The surface covered by this 74-residue minibinder is a largely hydrophobic patch of beta strands, bordered by helices and glycine-rich loops. It belongs to a dienelactone hydrolase family protein from Gammaproteobacteria, possibly a single domain of it. Every structure and outcome here is a prediction, with no binding measurement behind it.

Target sequence: MNRWRYGVAVILGLAAMPAWAAMKTQPVEWKHQGTIFSGVLVYDDGDQDKRPGLVMVPNWKGVNESAIEKAKQLAGDDYVVLVADVYGKGVRPKTDAEAGPVATKLRNDRPLLRARALEAVNVLKAQVGKAPLDASRIGAVGFCFGGTTVLELARAGAPLAGVVSLHGGLGSP

Starting binder: MISAKELFRRLKEISPGLEVIAFRPPDGDSPPFIIANLDFDDTDEAIEYAKEIFKEFAEAFEKLKKKKKKKKKE

The starting binder has no reliable docked position and is the first current lead. All mutations are in the binder, and each variant is built on, and compared with, the current lead.

What follows from A to T at position 36, F to L at 40, I to L at 47 and E to M at 48?

Result: The modelled interface deteriorates. These mutations span the second strand, a loop and the second helix, but neither design docks convincingly, so contacts offer no explanation. The start remains the current lead.

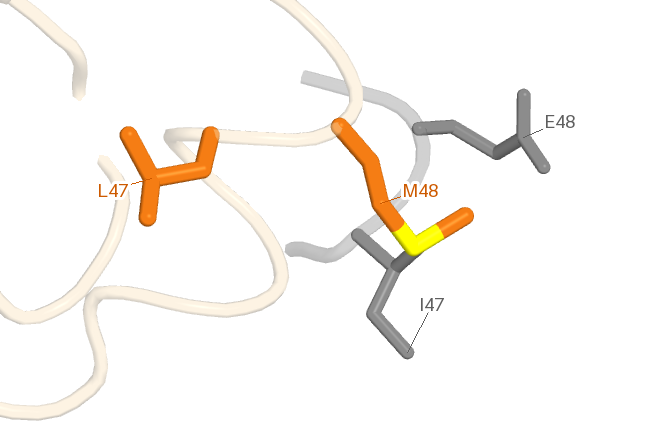
I to L at position 47 and E to M at 48, with old side chains gray, new ones orange and target residues, when near enough to draw, blue. Here and below, any dashes link polar atoms that lie close in one sampled model; the text goes by what most predictions agree on, which may be fewer bonds.

What about A to R at position 46, F to Q at 57 and F to V at 61?

Result: Again the modelled interface deteriorates, and the mutations are dropped. The second helix loses two aromatic rings and gains a charge, with no dependable placement to interpret.

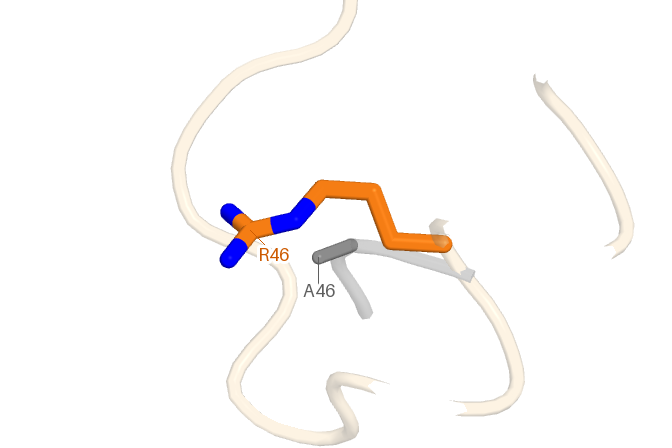
A to R at position 46, with no target residue near enough to draw.

How does the binder respond to F to Y at position 33, T to E at 43 and F to Y at 61?

Result: The modelled interface improves, and this variant becomes the current lead. A defined binding position emerges. Y33, on the second strand, rests against target A154 and L160 to G162. On the second helix, E43 meets target F143 and forms a salt bridge with target K70, while Y61 lies against target S136 and R137. Charge pairing may help orient the binder, but no mutation is tested alone.

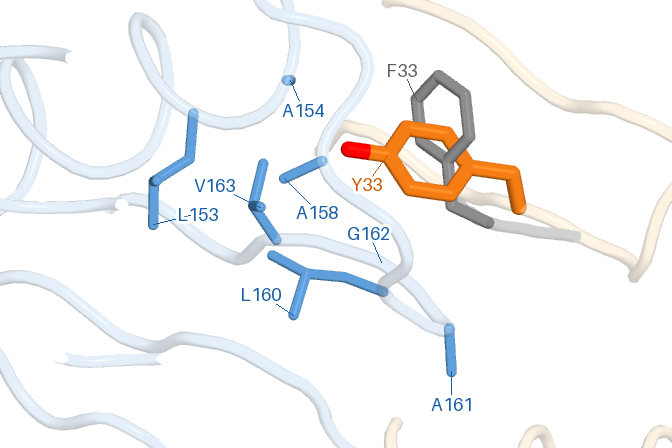
F to Y at position 33, beside target A154, L160, A161 and G162.

What comes of E to D at position 43, F to R at 54 and K to R at 55?

Result: The modelled interface deteriorates sharply, so the current lead stays. Reliable docking is lost. Binder F54 had nestled among target L54, Y79, V141, V163 and V164, and placing a charge in that greasy patch is the likeliest cause.

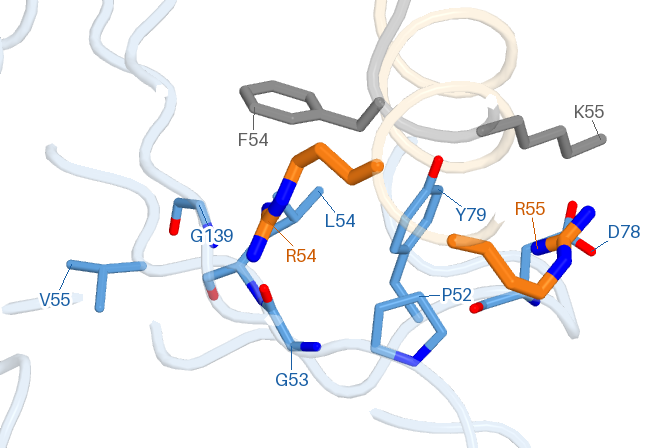
F to R at position 54 and K to R at 55, near target L54, D78 and Y79.

What happens with I to A at position 34, A to V at 36 and K to R at 51?

Result: The modelled interface improves, and all three carry forward. Like the lysine before it, R51 contacts target L74 and Y79, but it adds a salt bridge to target D78. That may outweigh the loss of backbone hydrogen bonds at positions 34 and 36, which now only graze target V163 and S165.

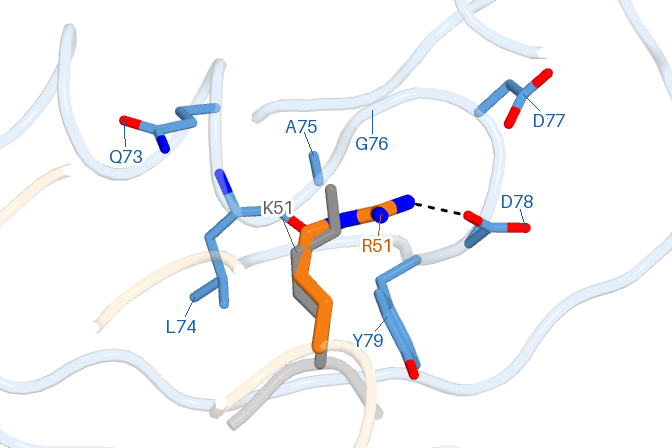
K to R at position 51, with target L74, D78 and Y79.

Where do N to Q at position 37, D to Q at 44 and A to W at 50 take the design?

Result: The modelled interface deteriorates badly, and the variant is discarded. It has no settled position. A50 had lightly touched target L74, V164 and L166, in a space probably too tight for tryptophan, though the other mutations may contribute.

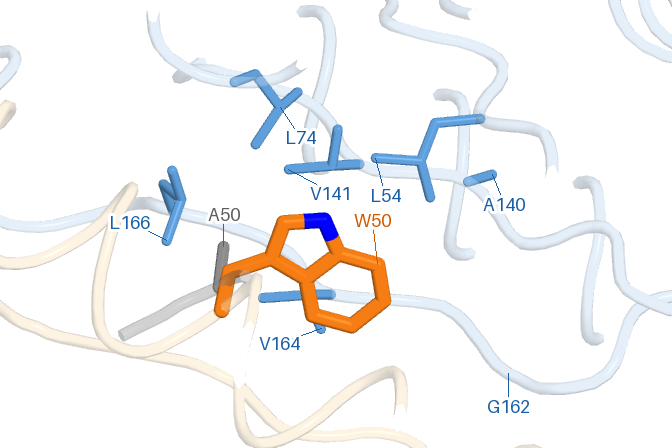
A to W at position 50, among target L74, V164 and L166.

What is the effect of P to T at position 31, V to I at 36 and E to D at 43?

Result: The current lead holds, as the modelled interface deteriorates. I36 gains a backbone hydrogen bond with target S165, and D43 keeps the salt bridge to target K70. However, the shorter acid loses target F143, position 31 leaves target G157, and binder F40 loses its packing against target L166 and H167. Those losses plausibly dominate.

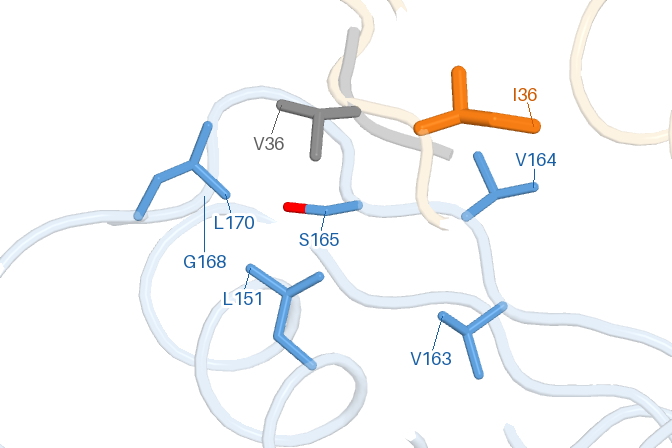
V to I at position 36, near target L151, V164 and S165.

How do F to I at position 23, N to R at 37 and I to E at 53 fare?

Result: The modelled interface deteriorates severely, and none is kept. Docking becomes uncertain. F23 had no stable target contact and N37 only skimmed the surface, whereas I53 leaned on target V164, a nonpolar partner that probably suits glutamate poorly.

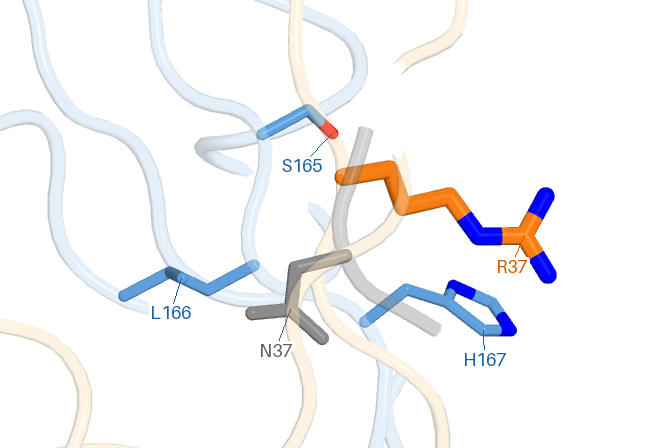
N to R at position 37, beside target S165, L166 and H167.

What changes with L to A at position 18, I to V at 35, F to M at 54 and A to I at 58?

Result: The modelled interface improves, giving a new current lead. Flexible, nonpolar M54 keeps contact with target L54 and Y79. I58 reaches target P52 and R137, where alanine only brushed the latter. Position 35 moves from target V163 to L151, and position 18 stays out of contact. A closer hydrophobic fit seems likely, but credit cannot be divided.

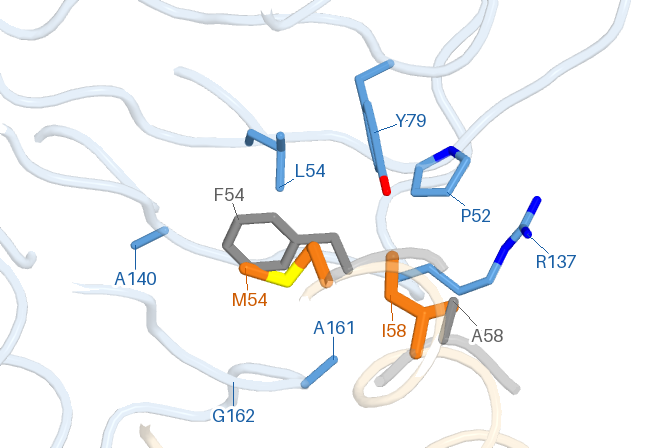
F to M at position 54 and A to I at 58, with target P52, L54, Y79 and R137.

And P to A at position 32, D to N at 44 and E to L at 48?

Result: The modelled interface is essentially unchanged, and the current lead stays. Position 32 still only grazes the target. Positions 44 and 48 lose hydrogen bonds to target Q73, suggesting that these bonds add little.

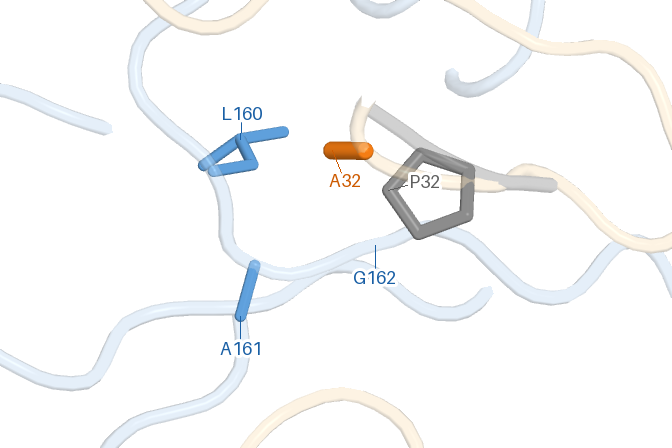
P to A at position 32, beside target L160, A161 and G162.

What do L to I at position 38 and F to E at 40 bring?

Result: Both are adopted, because the modelled interface improves. I38 retains backbone pairing with target H167, extends it to G169 and rests against target L170. E40 lies against target G169, where phenylalanine had scarcely reached G168. Beta-branched isoleucine favors extended backbones and may steady the strand's end.

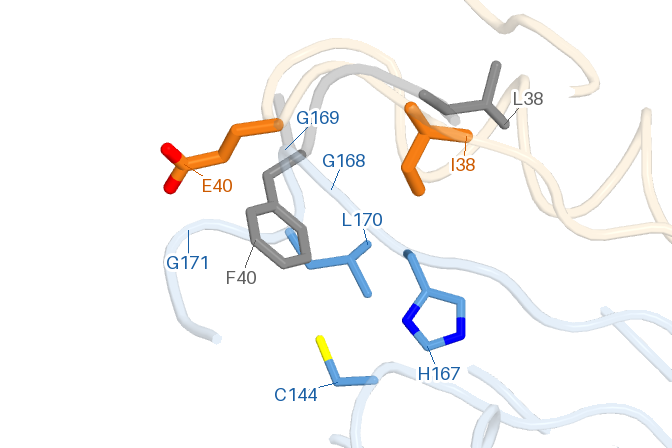
L to I at position 38 and F to E at 40, along target H167 to G171.

What follows V to E at position 36, Y to F at 61 and E to Y at 62?

Result: The modelled interface deteriorates steeply, and the variant is set aside. The binder shifts, and position 36 loses both its backbone bonds to target S165 and H167 and its packing against L166. Positions 61 and 62 keep their partners, target A161 and R137, so suspicion falls on the charge in the strand.

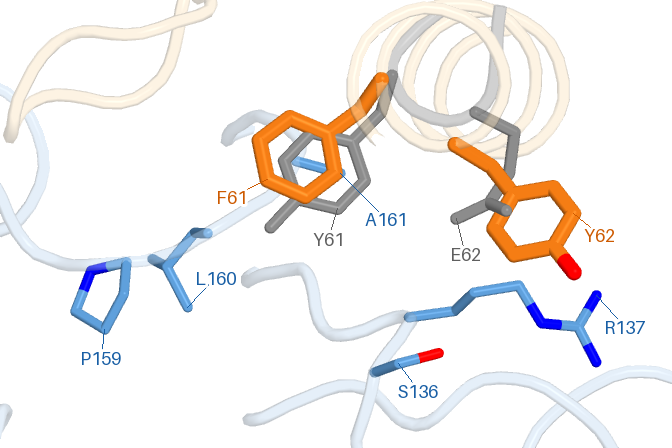
Y to F at position 61 and E to Y at 62, near target R137 and A161.

How about D to T at position 39 and E to L at 40?

Result: Here the modelled interface deteriorates, leaving the current lead in place. Both new loop residues touch the target only faintly, and E40's packing against target G169 is gone. Binder P31 and P32 also lose contacts, hinting at a disturbance along the strand.

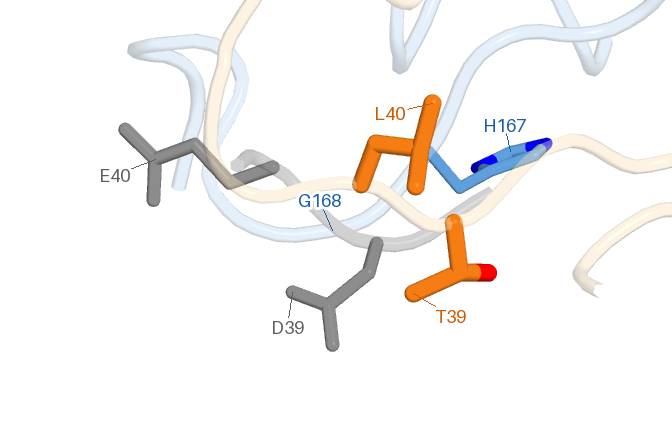
D to T at position 39 and E to L at 40, by target H167 and G168.

What happens after D to E at position 41, Y to F at 49 and L to E at 64?

Result: The modelled interface improves, and this becomes the current lead. None of these positions steadily touches the target before or after, so direct contacts do not explain it. Elsewhere, binder R51 regains packing with target Y79 and binder K55 a salt bridge with target D78, possibly an indirect effect.

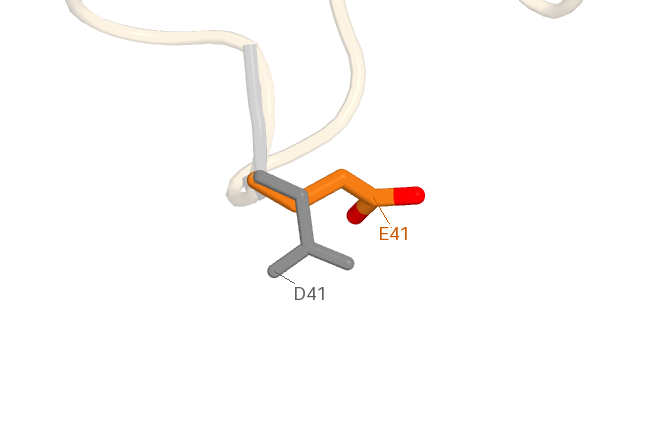
D to E at position 41, with no target residue in drawing range.

What results from F to M at position 23, N to E at 37 and K to R at 65?

Result: The modelled interface deteriorates, and the mutations are dropped. R65 gains a hydrogen bond to target S136, while position 23 stays out of contact and 37 remains marginal. Binder K55 loses its salt bridge to target D78, which may cancel the gain.

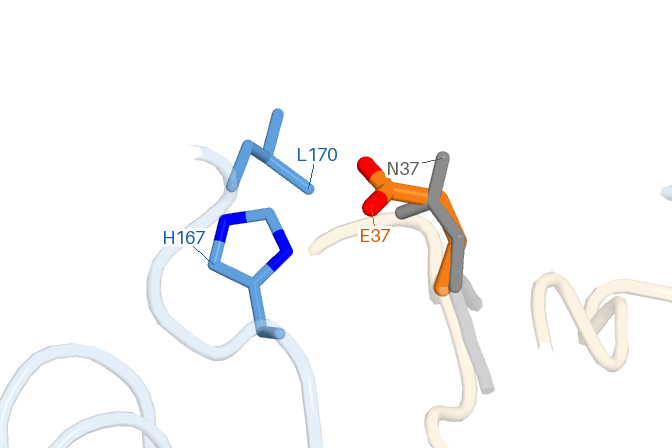
N to E at position 37, near target H167 and L170.

How does the design take P to Y at position 31 and M to N at 54?

Result: The modelled interface deteriorates greatly, so neither is retained. Shorter, polar N54 still meets target L54 and Y79 but loses G139, G162 and V163. Y31 gives up proline's contacts with target A154 and G157, and neighboring P32 loses its backbone bond to target V163. Either mutation could be responsible.

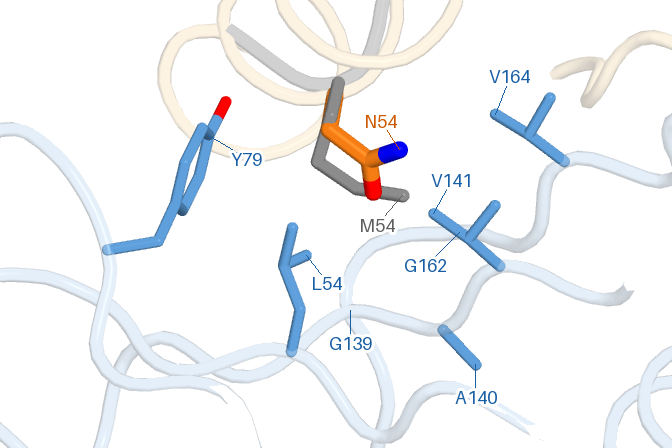
M to N at position 54, among target L54, Y79, G139 and G162.

The best design overall is the variant that introduces E41, F49 and E64. Its modelled interface is confidently placed and improves greatly on the start.

Final binder: MISAKELFRRLKEISPGAEVIAFRPPDGDSPPYAVVNIDEEDEDEAIEFAREIMKEFIEAYEKEKKKKKKKKKE

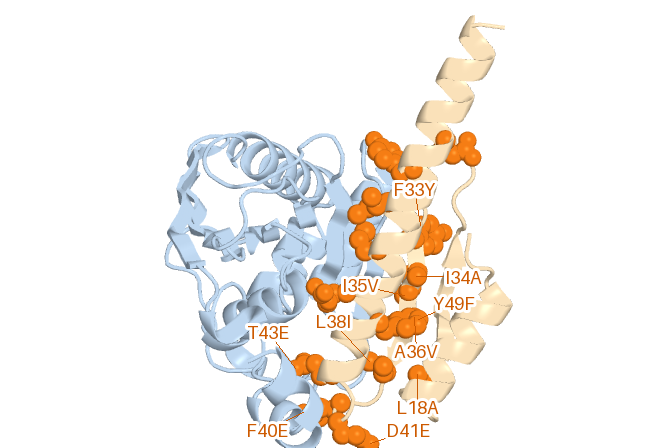
The final complex, with the target pale blue, the binder pale orange and side chains that differ from the start as orange spheres.

For this target, the predictions favor a strand and a helix working together. Binder positions 32 to 38 pair backbone to backbone along target V163 to G169, with valines at 35 and 36, isoleucine at 38, and P31 and E40 on either side. The helix presents a nonpolar face: small A50 by target V164 and L166, methionine at 54 against target L54 and Y79, and isoleucines at 47, 53 and 58. Around it, an acid at 43 complements target K70, and basic residues at 51 and 55 complement target D78.

Because mutations come in groups, the cautions are inferences. The predictions disfavor charge at 36 or 53, polar or charged residues at 54, and bulk at 50. Every variant replacing P31 or N37, or placing leucine at 40, also fares worse.